# Replacements in a nanobody directed at MESH1

The starting design was a 115-residue nanobody (VHH), modelled against a patch of helices and loops on MESH1, a guanosine-3',5'-bis(diphosphate) 3'-pyrophosphohydrolase. All structures and outcomes described here were computed, not measured.

Target sequence: MSSDAVLLLETVNFAAEKHRNQRRKDPDKTPYINHPIGVARILSHEGGVTDIQVLQAALLHDTVEDTDTSPAELEEKFGSVVAGIVQEVTDDKSLPKQERKRQQVEHAPHCSHQAKLVKLADKLYNLRDLNRCTPTGQDL

Starting nanobody: QLQLVESGGGLVQAGGSMRLSCAASRNITRYYLGWHRQAPGKQRELVAKIGFTSATYADSVKGRFTISRDNTKNTVYLQMNSLKVEDTAVYYCAAAFMSSGWDYWGQGTQVTVSS

Modelled complex:
Amino acid sequence: MSSDAVLLLETVNFAAEKHRNQRRKDPDKTPYINHPIGVARILSHEGGVTDIQVLQAALLHDTVEDTDTSPAELEEKFGSVVAGIVQEVTDDKSLPKQERKRQQVEHAPHCSHQAKLVKLADKLYNLRDLNRCTPTGQDL
Amino acid sequence: QLQLVESGGGLVQAGGSMRLSCAASRNITRYYLGWHRQAPGKQRELVAKIGFTSATYADSVKGRFTISRDNTKNTVYLQMNSLKVEDTAVYYCAAAFMSSGWDYWGQGTQVTVSS
Repeated sequence: MSSDAVLLLETVNFAAEKHRNQRRKDPDKTPYINHPIGVARILSHEGGVTDIQVLQAALLHDTVEDTDTSPAELEEKFGSVVAGIVQEVTDDKSLPKQERKRQQVEHAPHCSHQAKLVKLADKLYNLRDLNRCTPTGQDL
Repeated sequence: QLQLVESGGGLVQAGGSMRLSCAASRNITRYYLGWHRQAPGKQRELVAKIGFTSATYADSVKGRFTISRDNTKNTVYLQMNSLKVEDTAVYYCAAAFMSSGWDYWGQGTQVTVSS
């Protein structure tokens, strides 16, 4: 087994444990882990992305936002590059909505290529998932 | 609207020690934190930066200064040992959500090292 395969397995195992009790908001209550796996698969299978750190960040991108995972835990386990990409794609929900939007504008020119890949794949996954199954309790 | 307030500056003799503190108005756990300084007539320079687990230092302060953070108190510290006259500056606390650039700044605290 290549070291990349081992790294991906360790990463998905970590993300699966962190999301173990989380579900998507669709009518089927799909296990949340399908989302980060799907995002990483879009990058590798459709985008031709081979950068292991981008794929790891995609698998981890909701762990800090949605679970008890800290950025320090990510940095310790996966290194500063992976933790930094996750930070770039995560909103600081402790800030008021207007400040979050202002930061997004100010940070966009400085957002890494690696983080842009994860953000785009995340958006693509969510748009496809919306077409497949409308989330519970949403009108649009 | 993360507010940063430095304290602990003042006058110290060369060879002495001083500890700066920076209190944040919000949780700092998800921020990169740093100390910068600006000496009279000089540009502001990064002195120390702390990420989530590790720190980096300017060459001029390596081995003498230590940055640390206490996320439970929303505070970042700069321990300055073996102080030199050239360490005289206004020291600024800073915070950033991303690893590049700085989003928030304190007002600064004066450190004066006398010979």

Numbering runs sequentially along each chain and follows no antibody scheme.

All three binding loops (CDRs) met the target. In CDR1, Arg30 lay against target Val64 and Pro71, while Tyr31 hydrogen-bonded to target Asp92. In CDR2, Phe52 and Thr53 covered the target helix bearing Ala72 and Glu75. In CDR3, Phe97 rested on target Gln87, Thr90 and Asp92, Met98 and Asp103 met target His107, and Tyr104 hydrogen-bonded to target Glu99 and Gln103.

Each round altered the best nanobody so far, the current lead, and was judged against it.

## Round 1: Phe52Tyr and Asp103Ser

In the Phe52Tyr/Asp103Ser variant, the predicted interaction with the target was greatly weakened. Phe52 had nestled against target Pro71, Ala72, Glu75 and Gln87, and Asp103 had hydrogen-bonded to target His107. The variant could not be placed reliably, and neither replacement could be blamed alone.

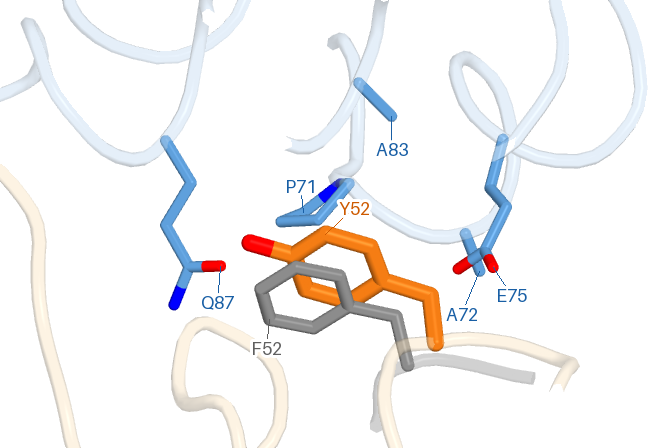
Phe52Tyr, with the old side chain gray, the new one orange, and target Pro71, Ala72, Glu75 and Gln87 blue. Throughout, dashed lines are the polar contacts of just the one model drawn; the text follows the consensus of the predictions, so the two can differ.

## Round 2: Arg30Pro

The result of Arg30Pro was much poorer predicted binding. Arg30 had hydrogen-bonded to the backbone of target Asp91 and, through its own backbone, to target Gln87. No dependable arrangement emerged with proline, whose ring may have distorted the loop.

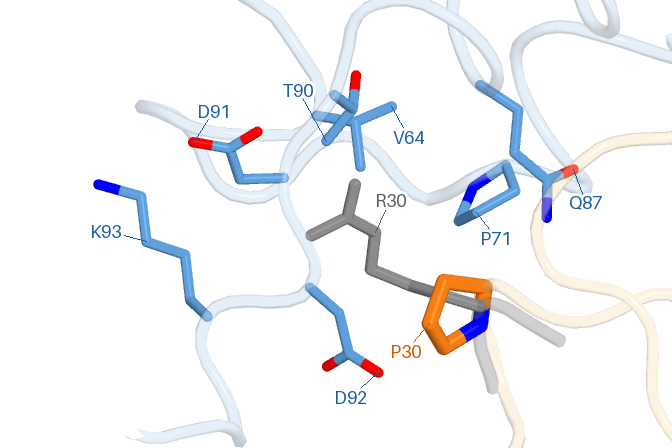
Arg30Pro beside target Val64, Pro71, Gln87 and Asp91.

## Round 3: Arg30Glu and Thr53Asn

Under Arg30Glu and Thr53Asn, the interface was predicted to become far weaker, and its geometry was uncertain. Glutamate may have been repelled near target Asp91, or asparagine may have disturbed the hydrogen bonds between Thr53 and target Glu75.

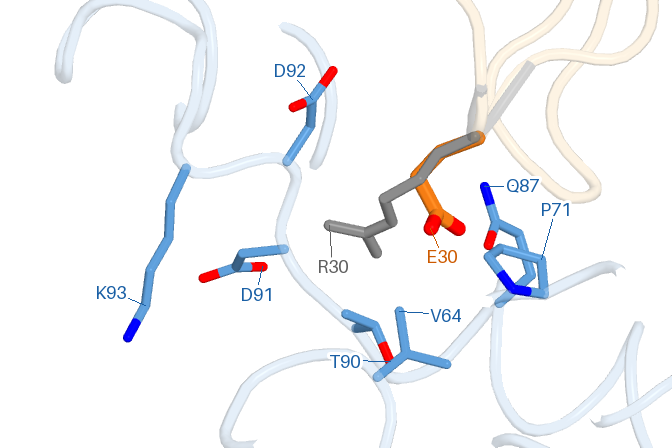
Arg30Glu, overlaid on the earlier pose, near target Val64, Pro71 and Asp91.

## Round 4: Asp103Leu

In the Asp103Leu variant, the modelled interaction was preserved. Aspartate had bonded to target His107 but sat near the like charge of target Glu106. Leucine lost that bond and leaned on the glutamate, while binder Tyr31 and Met98 gained contacts with target Gln103 and Cys111, respectively. Gains and losses apparently cancelled, and the replacement was not kept.

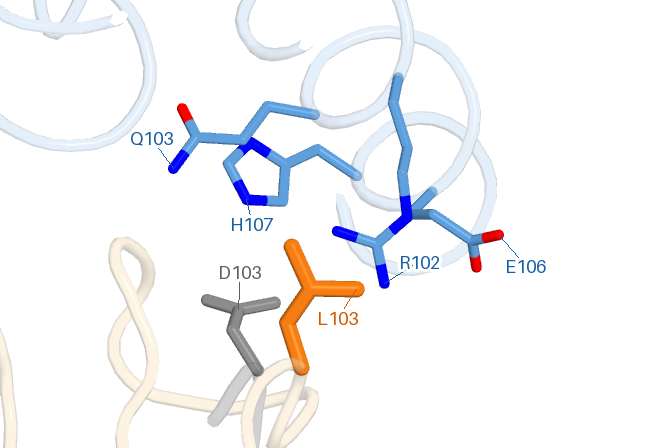
Asp103Leu with target Gln103, Glu106 and His107.

## Round 5: Tyr31Glu

Tyr31Glu gave poorer predicted binding. Tyrosine had both touched and hydrogen-bonded to target Asp92, whereas the variant had no clear placement. Exchanging an aromatic ring for a negative charge beside an aspartate was probably unfavorable.

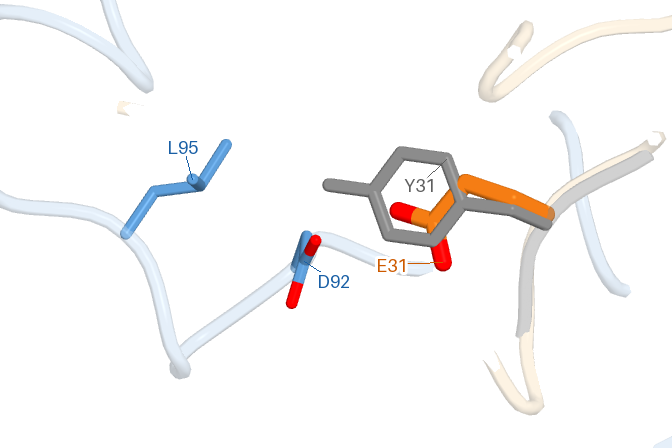
Tyr31Glu, overlaid on the earlier pose, near target Asp92 and Leu95.

## Round 6: Met98Leu

Under Met98Leu, the computed interface became neither stronger nor weaker. Leucine covered target Glu88 and His107 as methionine had, although binder Tyr31 lost its packing against target Asp92. Either hydrophobic side chain seemed adequate, and methionine stayed.

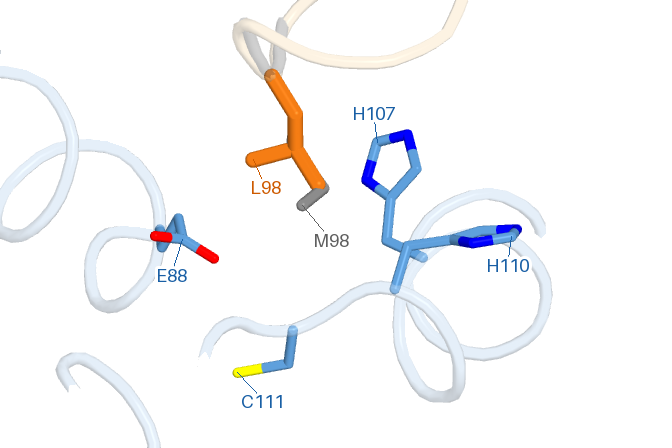
Met98Leu with target Glu88, His107, His110 and Cys111.

## Round 7: Phe52Tyr and Asp103Lys

In the Phe52Tyr/Asp103Lys variant, the predicted interaction was severely weakened. Lysine might have complemented target Glu106, yet no convincing complex formed. Since position 103 had tolerated leucine, suspicion fell on the tyrosine shared with round 1, though its effect was not isolated.

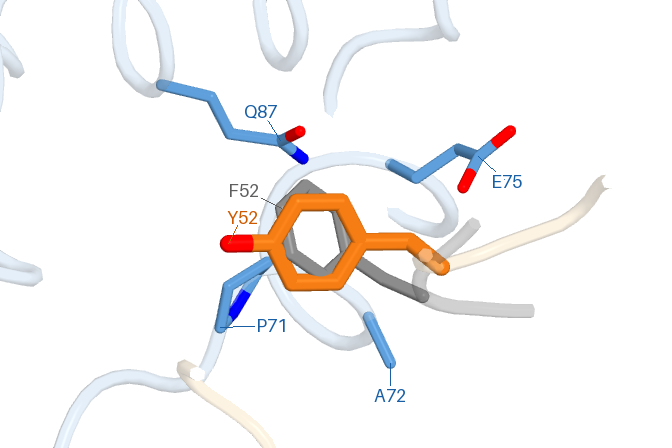
Phe52Tyr with target Pro71, Ala72, Glu75 and Gln87.

## Round 8: Phe52Leu

The outcome of Phe52Leu was far poorer predicted binding. The nanobody could no longer be positioned with confidence. Leucine is also hydrophobic, so the target surface between Pro71 and Gln87 probably required the size and flatness of phenylalanine.

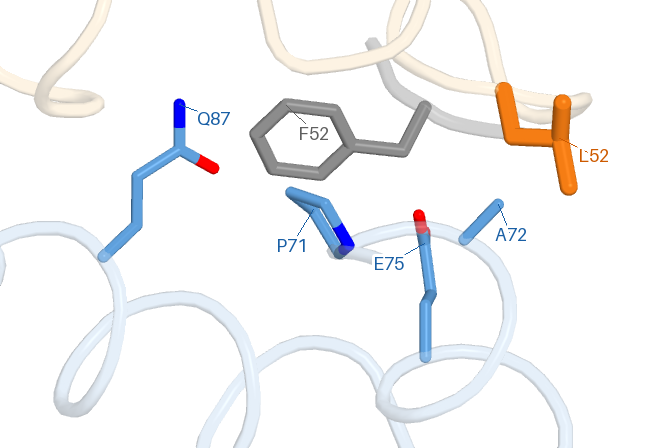
Phe52Leu with target Pro71, Ala72, Glu75 and Gln87.

## Round 9: Gly101Pro

Under Gly101Pro, the interface was predicted to become much stronger. Glycine had made no lasting contact, but proline lay against target His107 and His110, and binder Asp103 also gained packing on that His107. The ring plausibly both supplied nonpolar surface and stiffened CDR3. This variant became the current lead.

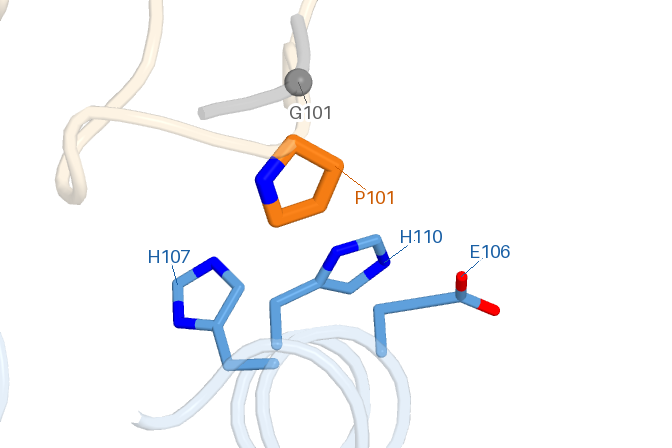
Gly101Pro with target Glu106, His107 and His110.

## Round 10: Thr29Asp and Phe97Trp

In the Thr29Asp/Phe97Trp variant, the predicted interaction was strengthened. Tryptophan kept phenylalanine's contacts, reached target His107 and added hydrogen bonds to the target backbone at Gln87 and Thr90. Thr29 had only grazed target Pro71, and aspartate made no persistent contact. Elsewhere, binder Tyr31 lost packing on target Asp92, and binder Tyr104 lost its bond to target Glu99.

The larger ring with its NH donor offered a plausible explanation, but the two replacements were not separated. Both were carried forward.

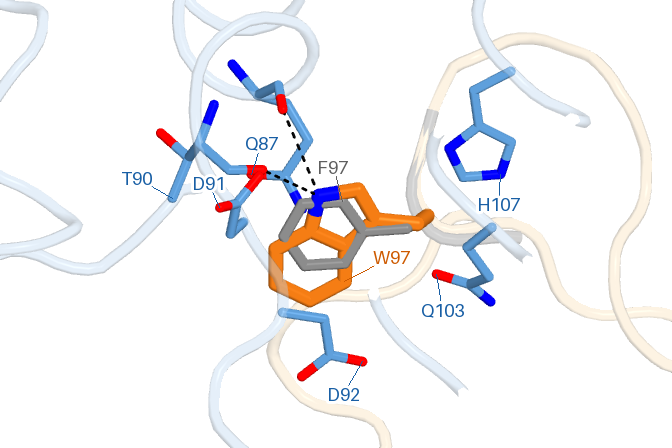
Phe97Trp with target Gln87, Thr90, Asp91, Asp92 and His107.

## Round 11: Ser100Gln

Ser100Gln left predicted binding essentially unaffected. Both side chains merely brushed target His110, so the extra length apparently added nothing. Serine was retained.

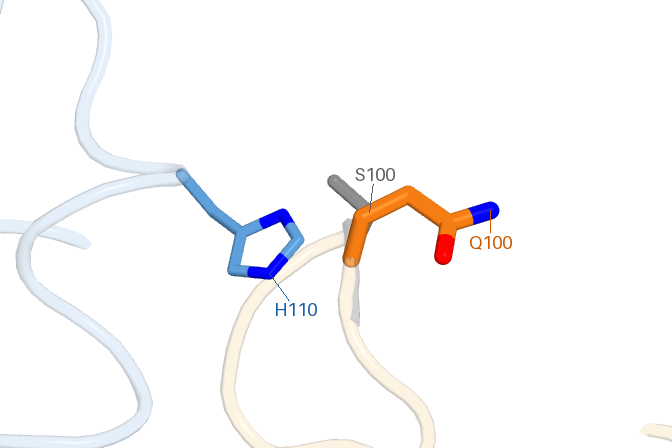
Ser100Gln beside target His110.

## Round 12: Arg30Phe

Under Arg30Phe, the modelled interface became stronger. Phenylalanine gave up the hydrogen bond that arginine now made to the backbone of target Val64, but kept the packing on target Val64 and Pro71 and the backbone bond to target Gln87. Valine and proline are nonpolar and probably suited a ring better than a flexible, charged chain. Phe30 entered the current lead.

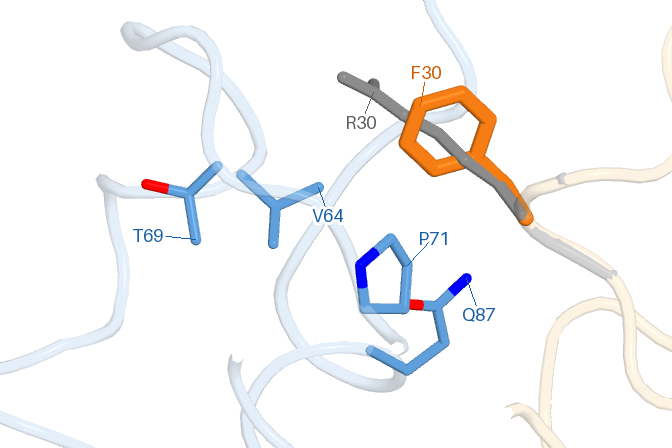
Arg30Phe with target Val64, Pro71 and Gln87.

## Round 13: Phe52Met

In the Phe52Met variant, the computed interaction was greatly weakened. Methionine held on to target Pro71, Ala72 and Glu75 but lost Gln87, suggesting that the ring mattered as a bridge across this surface.

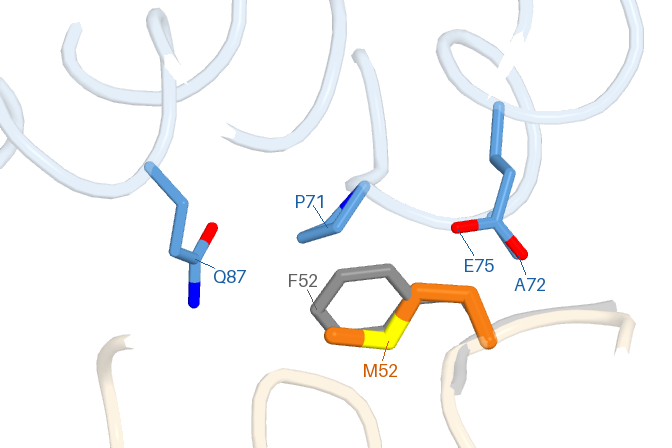
Phe52Met with target Pro71, Ala72, Glu75 and Gln87.

## Round 14: Phe52Tyr and Trp97Phe

Together, Phe52Tyr and Trp97Phe gave much poorer predicted binding, with no trustworthy placement. The reversion removed the indole that had reached target His107, while tyrosine's hydroxyl may have crowded the site around binder position 52. Either could have contributed.

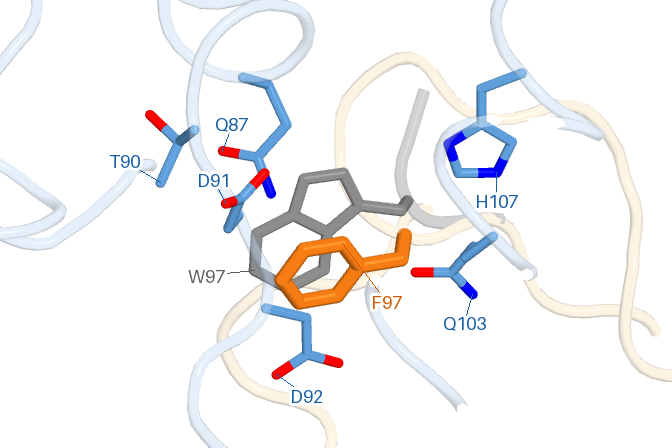
Trp97Phe, overlaid on the earlier pose, near target Gln87, Thr90 and His107.

## Round 15: Phe30Arg and Ser100Gly

Under Phe30Arg and Ser100Gly, the interface was predicted to become weaker. Arginine regained its bond to the backbone of target Val64, but reversed an earlier gain. Glycine lost the hydrogen bond that Ser100 made to target His110 in the current lead, and binder Pro101 slipped off target His107. Both replacements may have carried a cost.

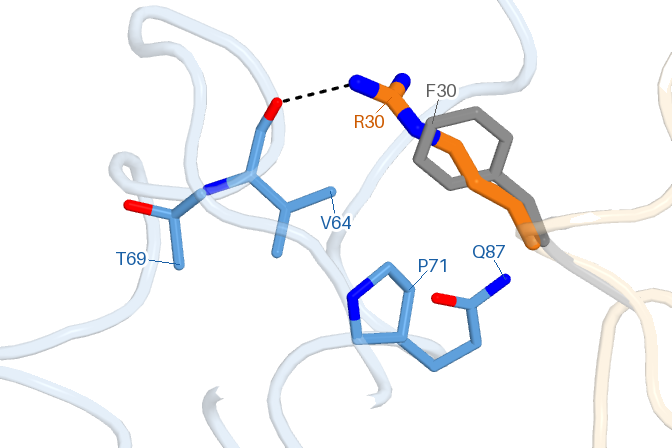
Phe30Arg with target Val64, Pro71 and Gln87.

## Round 16: Phe52Leu

With Phe52Leu made in the newer lead, the predicted interaction was again greatly weakened. Leucine touched target Pro71 and Ala72 and kept the backbone bond to Glu75, but no longer packed against Glu75 or Gln87, consistent with insufficient reach. Binder Ser100 also lost its bond to target His110.

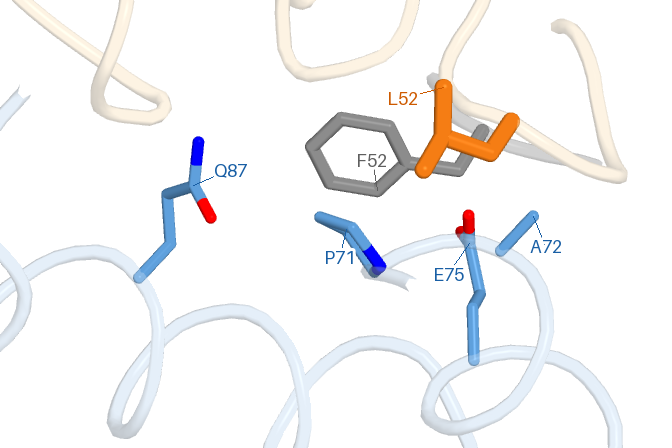
Phe52Leu beside target Pro71, Ala72, Glu75 and Gln87.

## Round 17: Ser100Gln

On retesting, Ser100Gln left predicted binding about the same and was not kept. Glutamine traded serine's hydrogen bond to target His110 for a glancing contact, implying that the bond contributed little.

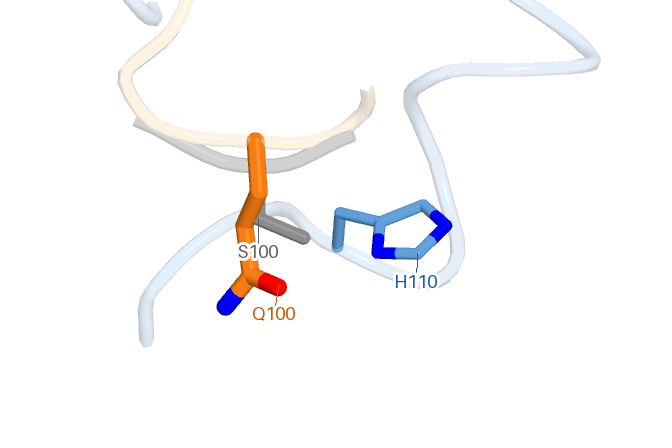
Ser100Gln with target His110.

## Round 18: Ser100Gly

Under Ser100Gly alone, the computed interface became far weaker, with no well-defined pose. Since glutamine had lost the bond to target His110 harmlessly, added loop flexibility was the likelier cause. The contacts did not explain why the loss was milder in round 15.

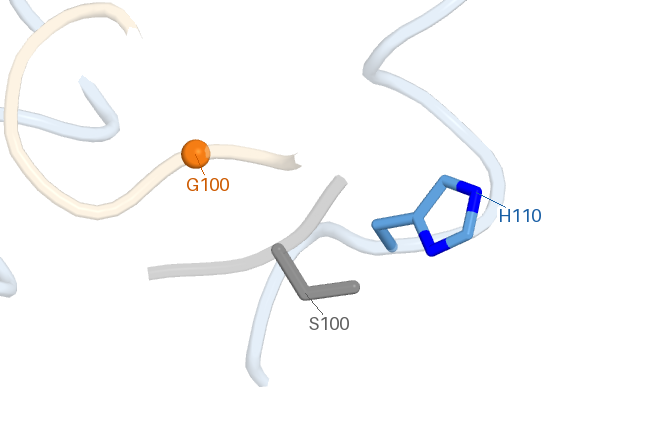
Ser100Gly, overlaid on the earlier pose, beside target His110.

## The final design

The best design was the lead from round 12, carrying Thr29Asp, Arg30Phe, Phe97Trp and Gly101Pro. Its predicted binding was far better than that of the start, and its interface was modelled with confidence.

Final nanobody: QLQLVESGGGLVQAGGSMRLSCAASRNIDFYYLGWHRQAPGKQRELVAKIGFTSATYADSVKGRFTISRDNTKNTVYLQMNSLKVEDTAVYYCAAAWMSSPWDYWGQGTQVTVSS

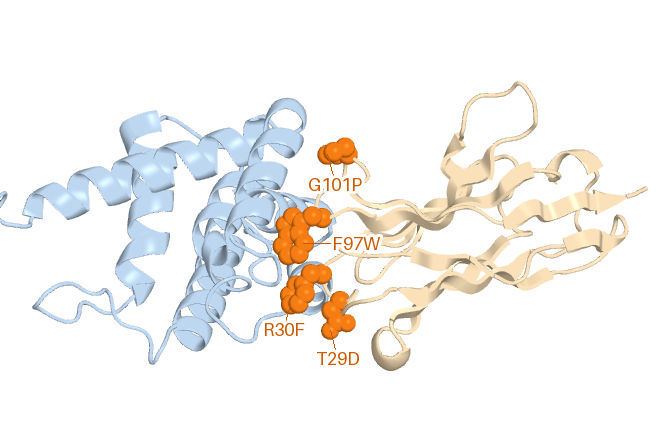
The final complex, with the target pale blue, the binder pale orange, and side chains differing from the start as orange spheres.

## What MESH1 wants from a binder

The predictions favored three aromatic anchors on the binder, all contacting target Gln87. Phe52 spanned the surface from target Pro71 and Glu75 to Gln87, and Phe30 covered nonpolar target Val64 and Pro71. Trp97, favored in combination with Asp29, joined broad packing to hydrogen bonds with the target backbone. Beside target His107 and His110, the predictions favored a rigid proline at binder position 101, preceded by serine or glutamine. Binder Tyr31 and Thr53 supplied hydrogen bonds to target Asp92 and Glu75, while binder positions 98 and 103 tolerated leucine.

The binder residues to avoid, by these predictions, were leucine or methionine at 52, proline at 30, glutamate at 31 and glycine at 100. Tyrosine at 52, glutamate at 30 and asparagine at 53 were also suspect, although each was tested only alongside another replacement.